The site on this target, a Caldanaerobacter subterraneus protein grouped with the class C beta-lactamases and other penicillin-binding proteins, posed a problem of mixed chemistry. Its largely helical surface set nonpolar side chains among many charged ones, and a binder had to cover the former without leaving the latter short of water or partners.

Target sequence: MKVDTIFDLASVTKVMGTTQAIMKLVYENRLKVADKVVEFIPEFGQNGKEDITISDLLTHTSGLPAWKPIYYHASNSKDSLKYICALHLEYKPGTNRKYSDIGFMVLGYVIEIITGKRLDVYLREEIYLPLGMKNTLFNPFKYLENPRDKVAATSWGNPYEYKMIKEKNVYQVEENINEWNKWRNYTLIGEANDGNCFYANEGIAGHAGLFSTVSDLAVLGQLMLNGAFL

Starting nanobody (VHH) sequence: QVQLVESGGGLVQAGGSLRLSCAASGITVSSLVMAWYRQDPGKQRALVARILVRGKTFYDDSVKGRFTISRDNAKNTVHLQMNSLKPEDTAVYYCNAFDTAEYTNYWGQGTQVTVSS

A model of the two together, with the target as the first chain:
């Protein structure tokens, strides 16, 4: 793997994508971290979620489940958001902390609703390209010329999520492993490993699915250090 | 059938004003994120102003303080008041509606605004 090899960032997407976009919107006075999510997504207020703030999502204190196999129920952003809006909380917002992919999926939708752009377009146009980060993007096979020469393989399918649903020992999910059969059985190259991103959100999500290089990540990391002192 | 119909465009002298209107049918503007976009020749549509379901507004920096987006729920219309117009404001302006419940965009046909110097 070279410093210019493009690889799946998995959950680093939360920090290097979604959080950067949220902070940019906060700087521009288009969002406050104390804002309630229902200000942007009225449908989110179902089942005790009316008071959840952007800060609750960022800090993993929203009460949302950590993970659900959303792809059993949704194959696009519309149905994914609808499913998430109907979820029940596992605890009262602000009373516990539990890392949640779903919370960051919601942040991704909030960014899209504020900006009127898909998350991948917004991040690339407003953050990555202006910083010269030409190899930081979602769905690299849709955007790059000759991406097969640049993108690293990740895994054979996603056996980890299969195992989580089958064994139910990491997350308590009601879905039956035998009731869904679109498991990838090939080496993943340029496709998000994360199943909710890939299957349920068209490869573009706030919690996972960003691809980048070591060189590009170093640029953004340096900016974060400098921004903290300016 | 959802339909957005823009009106109020035209030719105006620099420094003048126009009021764009967007009449909606088949959908209720009070339940939607409404917006105005502009398109310059050979470019993609760019956001000019947006109003969320609960009334929060956003403006492109180039129009902030000069343009005002508003919603008239009784008439099921959205407006863009365009003051202190500049030749750079010349473009086709589009009404847009975004339904957060259906995650779906709807677009009008556009109205030409031309600002002469």
């Amino acid at each position: 793997m070279k410093v210019d090899t493009i690889f799946d960032l998995a959950s680093v997407t939360k920090v290097m994508g979604t959080t950067q976009a949220i902070m940019k919107l906060v700087y521009e006075n288009r969002l406050k971290v104390a804002d309630k999510v229902v200000e942007f997504i009225p449908e989110f207020g179902q089942n005790g979620k009316e008071d959840i703030t952007i800060s609750d999502l960022l800090t993993h204190t929203s009460g949302l489940p950590a993970w659900k196999p959303i792809y059993y129920h949704a194959s696009n952003s519309k149905d994914s958001l609808k499913y998430i809006c109907a979820l029940h909380l596992e605890y009262k917002p602000g009373t516990n902390r539990k890392y949640s992919d779903i919370g960051f999926m919601v942040l991704g939708y909030v960014i899209e609703i504020i900006t009127g752009k898909r998350l991948d377009v917004y991040l690339r146009e407003e953050i990555y390209l202006p910083l010269g980060m030409k190899n930081t993007l979602f769905n690299p096979f849709k955007y790059l010329e000759n991406p097969r020469d640049k993108v690293a393989a990740t895994s054979w399918g996603n056996p980890y999520e299969y195992k989580m649903i089958k064994e139910k020992n990491v997350y308590q999910v009601e879905e039956n492993i035998n009731e869904w059969n679109k498991w990838r059985n090939y080496t993943l190259i340029g496709e998000a490993n994360d199943g909710n991103c890939f299957y349920a959100n068209e490869g573009i999500a706030g919690h996972a699915g960003l691809f980048s290089t070591v060189s590009d990540l170093a640029v953004l990391g340096q900016l974060m250090l400098n921004g903290a002192f300016l | 059938q959802v339909q957005l119909v823009e009106s109020g465009g035209g030719l105006v002298q620099a420094g003048g004003s126009l009021r764009l209107s967007c009449a909606a049918s088949g959908i209720t503007v009070s339940s939607l994120v409404m917006a105005w976009y502009r398109q310059d020749p050979g470019k993609q549509r760019a956001l000019v102003a947006r109003i969320l379901v609960r009334g929060k507004t956003f403006y492109d920096d180039s129009v902030k303080g000069r343009f005002t987006i508003s919603r008239d729920n009784a008439k099921n219309t959205v407006h863009l008041q365009m003051n202190s117009l500049k030749p750079e404001d010349t473009a086709v302006y589009y009404c847009n509606a975004f339904d957060t419940a259906e995650y779906t965009n709807y677009w009008g046909q556009g109205t030409q605004v031309t600002v002469s110097s």

All structures here were modeled, so every effect on binding is a prediction rather than a measurement. Residues are numbered sequentially along each chain, not by an antibody scheme. The nanobody began by engaging the site through CDR2 and CDR3, and each step changed the working design, the best up to that point.

## Step 1: F58V

Phe58 in the binder's CDR2 lay against target Arg30 and Ile114. Changing it to valine gave a much poorer predicted binder. Val58 only grazed Arg30, probably because it lacked the ring's reach.

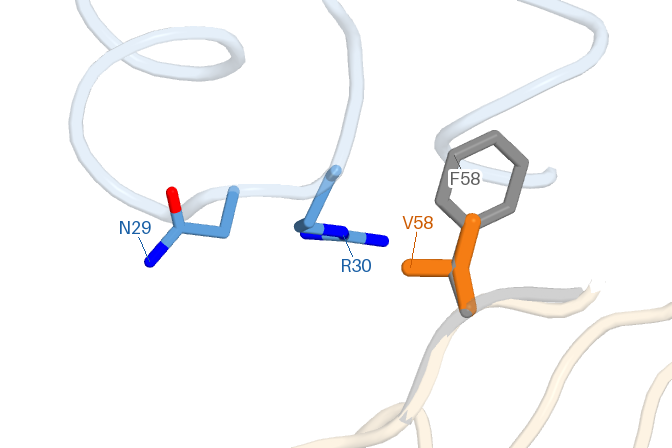
F58V near target Asn29 and Arg30, with the old binder laid onto the new pose, the old side chain gray, the new one orange and target residues blue. Dashes in these pictures mark polar contacts in a single prediction; the description keeps to bonds found in a majority of the models.

## Step 2: L52N

Asparagine replaced binder Leu52, a CDR2 residue resting on target Phe40. The variant was a far poorer predicted binder and could not be placed reliably. A small polar amide was presumably a bad partner for that aromatic surface.

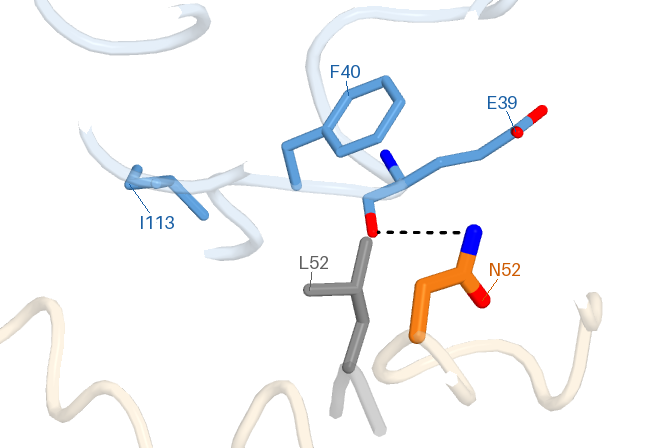
L52N with target Glu39, Phe40 and Ile113.

## Step 3: E102T

In CDR3, binder Glu102 formed salt bridges with target Lys78 and Lys82. With threonine there, the nanobody was a much poorer predicted binder. Its position on the target became uncertain, plausibly because a short, neutral side chain could not pair with the lysines.

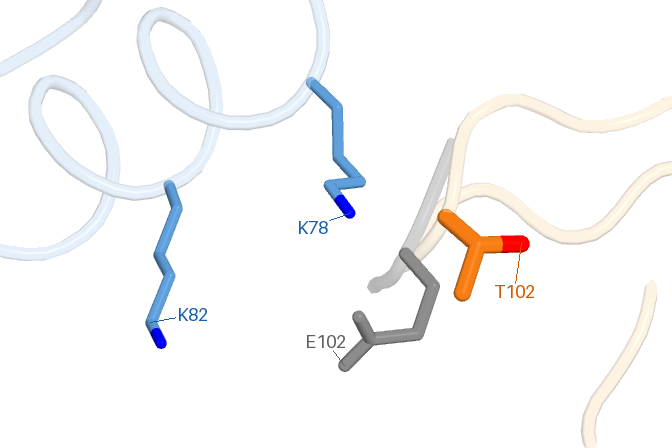
E102T with target Lys78 and Lys82.

## Step 4: V53I and A101Q

Binder Val53 in CDR2 touched target Pro42, while Ala101 in CDR3 lay against target Glu43 and made a backbone hydrogen bond to it. Together the changes produced a far poorer predicted binder. Ile53 still met Pro42, but Gln101 lost the hydrogen bond and only brushed target Glu43 and Lys78. That loss may have mattered, though neither change was tested alone.

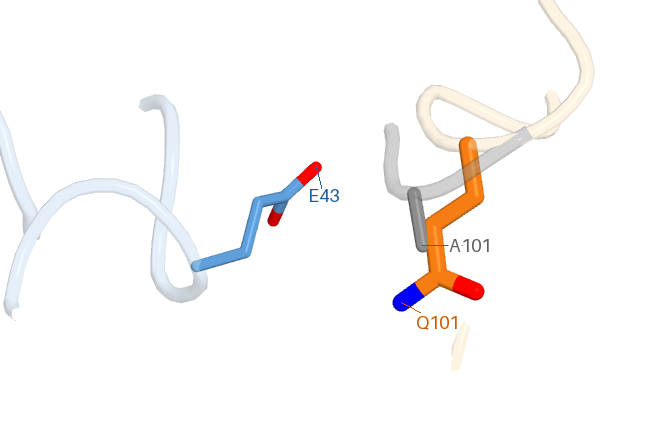
A101Q with target Glu43.

## Step 5: F58Y

This change added a hydroxyl to binder Phe58, the ring against target Arg30 and Ile114. The result was a better predicted binder and became the working design.

In a shifted pose, Tyr58 lay against target Asn29, Arg30 and Leu31 and hydrogen-bonded to Asp35 and the Lys32 backbone. Binder Val33, Gln44 and Leu47 also gained contacts, while Arg54 and Ala101 lost some packing. Tyrosine probably suited this polar edge by keeping the bulk that valine lacked and adding a hydrogen-bonding group, although the shift may have contributed.

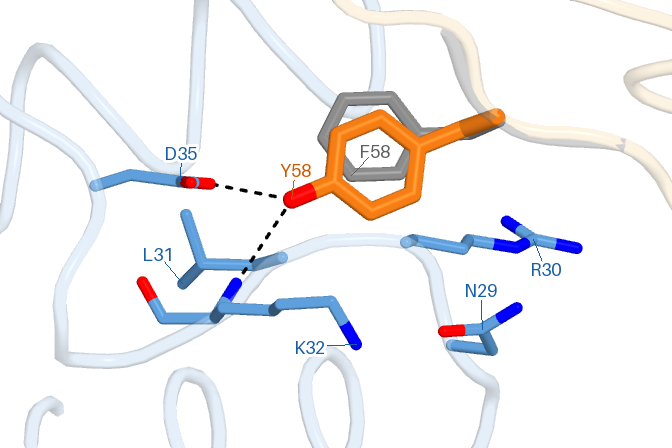
F58Y with target Asn29, Arg30, Leu31, Lys32 and Asp35, the old binder laid onto the new pose.

## Step 6: L52F

Binder Leu52 now touched target Glu39 and Phe40. Phenylalanine in its place made a better predicted binder, and the change was kept. Phe52 spanned target Phe40, Ile113 and Ile114, suggesting that a broad ring covered this nonpolar patch more fully. Binder Arg54 regained target Val38 and binder Lys56 reached Phe40, while the recent contacts of binder Val33, Gln44 and Leu47 disappeared.

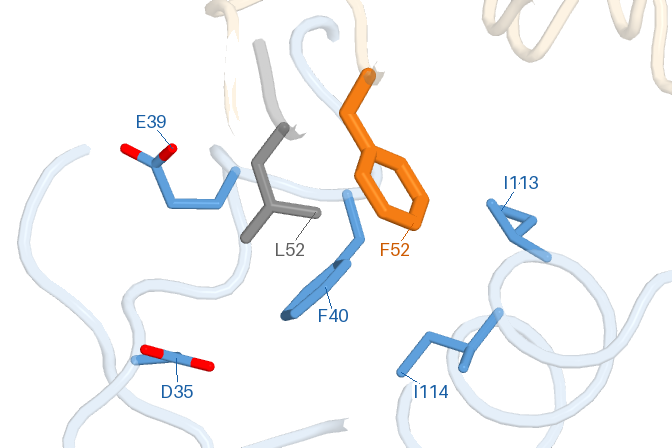
L52F with target Asp35, Glu39, Phe40, Ile113 and Ile114.

## Step 7: F98Y

Tyrosine replaced Phe98, which sat in the binder's CDR3 against target Ile113. A much poorer predicted binder resulted, with no dependable pose. The hydroxyl may have been crowded or left without a partner, but there were no reliable contacts to confirm this.

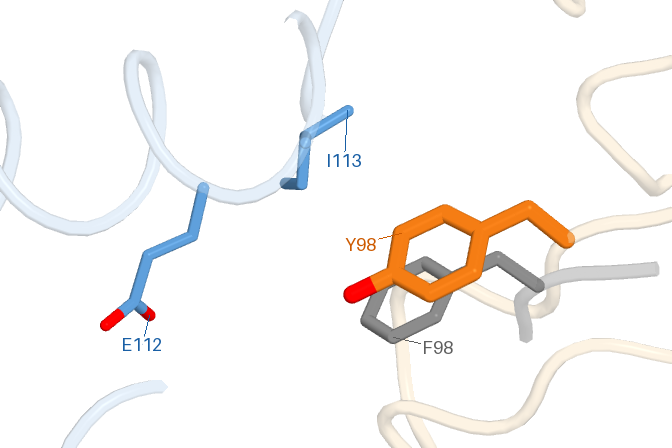
F98Y with target Glu112 and Ile113.

## Step 8: E102D

Binder Glu102, salt-bridged to target Lys78, was shortened by one carbon with its charge intact. This was a poorer predicted binder. Asp102 held no consistent contact with the target, and several contacts elsewhere rearranged. Taken with E102T, the result suggested that the position needed reach as well as negative charge.

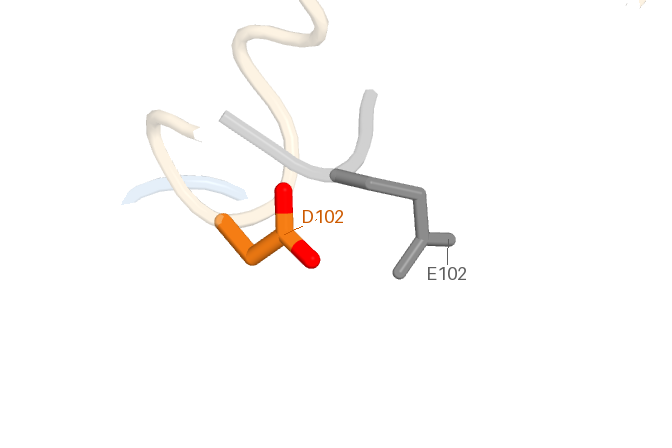
E102D with the old binder laid onto the new pose and no target residue near enough to draw.

## Step 9: R50L

Arg50 in the binder's CDR2 hydrogen-bonded to the backbone of target Ile114. Leucine left the nanobody a far poorer predicted binder. Leu50 scarcely reached Ile114, and binder Thr100 lost contact with target Pro42. The likely cost was the hydrogen bond, which a hydrocarbon side chain cannot supply.

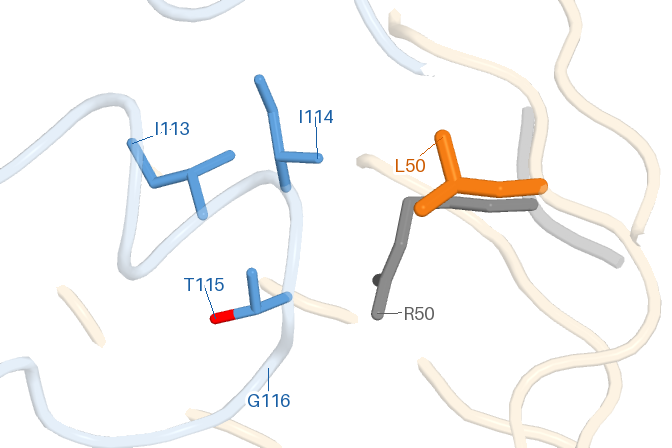
R50L with target Ile113, Ile114, Thr115 and Gly116.

## Step 10: F52Y

A hydroxyl was added to binder Phe52, which covered target Phe40, Ile113 and Ile114. The variant was about as good a predicted binder, and the working design kept phenylalanine. Tyr52 retained only Phe40, while binder Arg50 gained a hydrogen bond to the target's Ile113 backbone. These differences may have offset each other, or a ring against Phe40 may have been enough.

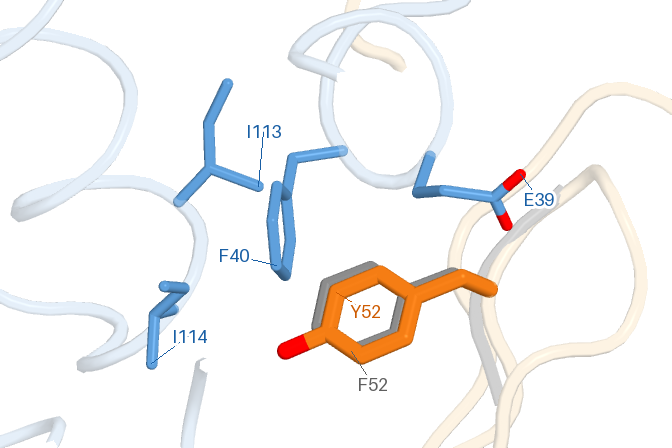
F52Y with target Glu39, Phe40, Ile113 and Ile114.

## Step 11: Y103G

Tyr103 in the binder's CDR3 nestled among target Ser77, Lys78, Leu81, Tyr109 and Ile113 and hydrogen-bonded to Glu112. The glycine variant was a much poorer predicted binder, and its placement was uncertain. Removing the side chain probably took away an anchor and may also have loosened the loop.

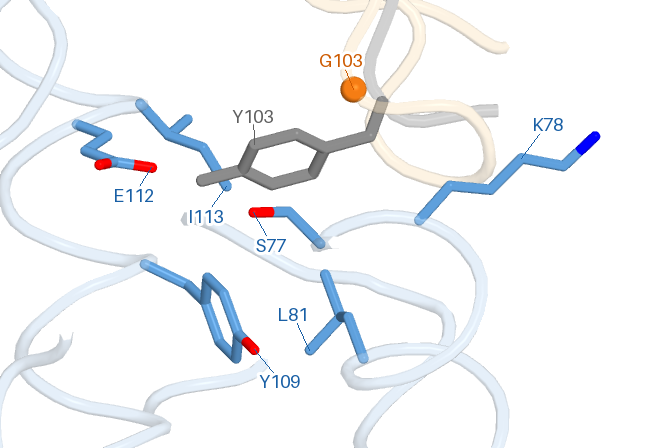
Y103G laid onto the earlier design's pose, with target Ser77, Lys78, Leu81, Tyr109, Glu112 and Ile113.

## Step 12: T57I and A101K

Binder Thr57 in CDR2 had no lasting target contact, whereas Ala101 touched target Glu43 and made a backbone hydrogen bond to it. The pair of changes yielded a better predicted binder, and both were carried forward.

Ile57 likewise found no stable partner, and Lys101 preserved alanine's contacts. Binder Asp99 no longer sat near the like-charged Glu43, and binder Thr100 lost target Pro42. A better charge balance around Glu43 was one possible reason, but the contacts did not settle it, and neither change could be credited separately.

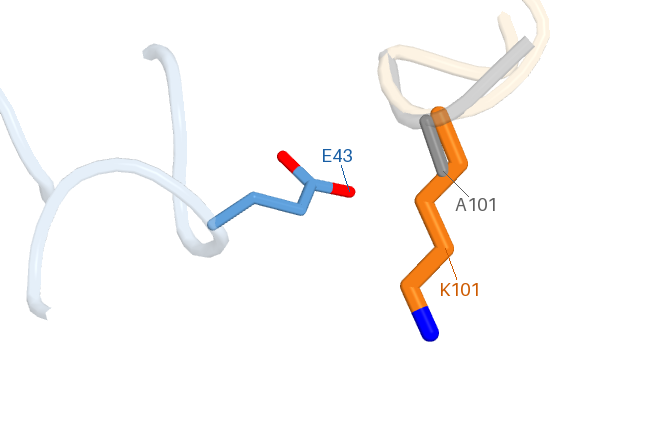
A101K with target Glu43.

## Step 13: R50Y

Tyrosine replaced binder Arg50, the hydrogen-bond donor to the target's Ile114 backbone. This made a far poorer predicted binder. Tyr50 merely skimmed target Arg30 and Ile114. Like leucine, the rigid ring apparently could not present a donor where the long, flexible arginine had.

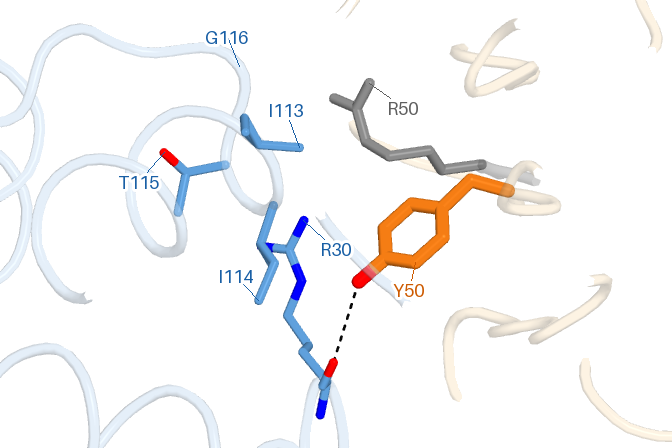
R50Y with target Arg30, Ile113, Ile114, Thr115 and Gly116.

## Step 14: Y103G

Glycine was tried at binder position 103 again, now alongside Ile57 and Lys101. Tyr103 had retained its packing and its hydrogen bond to target Glu112. Once more the variant was a much poorer predicted binder without a trustworthy pose, suggesting that the intervening changes could not make up for the tyrosine.

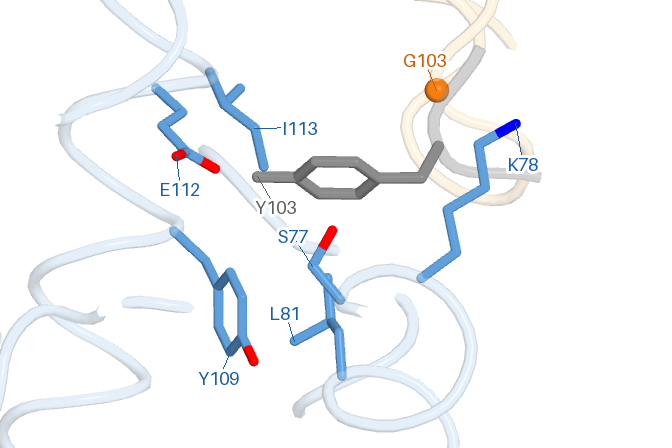
Y103G with target Ser77, Lys78, Leu81, Tyr109, Glu112 and Ile113.

## Step 15: Y103F

This change removed the hydroxyl from binder Tyr103, the hydrogen-bond partner of target Glu112. Even with the ring retained, it gave a far poorer predicted binder. Phe103 touched target Ser77, Lys78, Leu81, Tyr109 and Glu112 but lost the hydrogen bond and the Ile113 contact, and binder Arg50 came close to the like-charged target Arg30. Covering Glu112 without offering it a donor was a likely penalty.

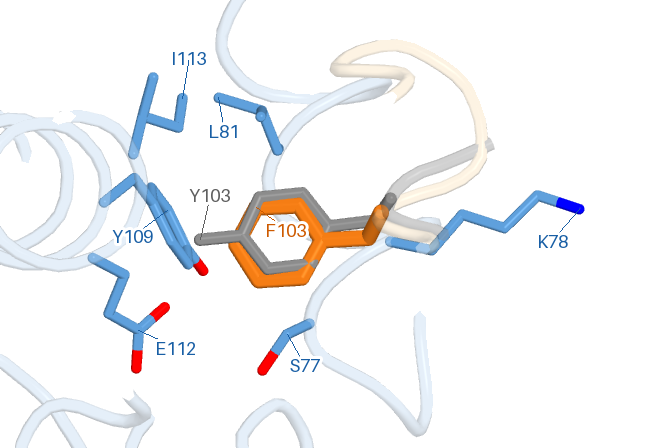
Y103F with target Ser77, Lys78, Leu81, Tyr109, Glu112 and Ile113.

## The resulting design

The best design came from step 12 and carried L52F, T57I, F58Y and A101K. It was a far better predicted binder than the starting nanobody, with a confidently modeled interface.

Final sequence: QVQLVESGGGLVQAGGSLRLSCAASGITVSSLVMAWYRQDPGKQRALVARIFVRGKIYYDDSVKGRFTISRDNAKNTVHLQMNSLKPEDTAVYYCNAFDTKEYTNYWGQGTQVTVSS

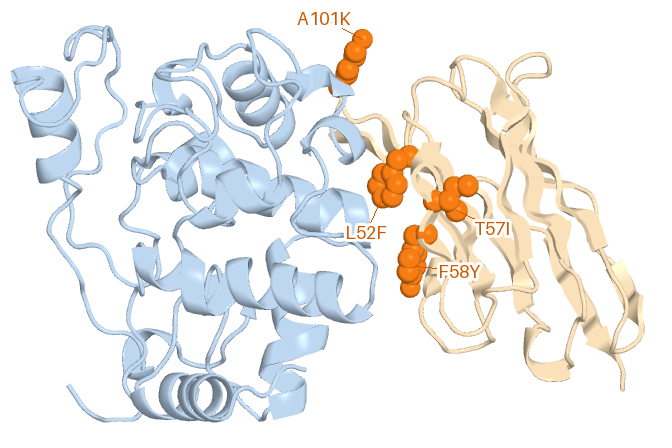
The whole final complex, with the target pale blue, the binder pale orange and side chains that differ from the start as orange spheres.

## What the predictions favored

Over the target's nonpolar patch of Phe40, Ile113 and Ile114, the predictions favored aromatic binder residues: phenylalanine or tyrosine at 52, and phenylalanine at 98. Tyrosine was preferred at binder position 58, although it ended with only its contact to target Arg30, so its earlier hydrogen bonds may not explain its value.

Around that patch, they favored polar groups with the reach to meet a partner: binder Arg50 to the target's Ile114 backbone, Glu102 to target Lys78, and a well-packed Tyr103 to target Glu112. Binder Thr100 and Lys101 held target Glu43, though the lysine was tested only together with Ile57. Binder Arg54 and Lys56 formed salt bridges with target Glu50 and Asp35, respectively, but were never varied.

The changes to avoid in the binder, by these predictions, were a small polar residue at 52, loss of the ring at 58, a hydroxyl at 98, a shorter side chain at 102, V53I combined with A101Q, and replacements that gave up the hydrogen bonds of Arg50 or Tyr103.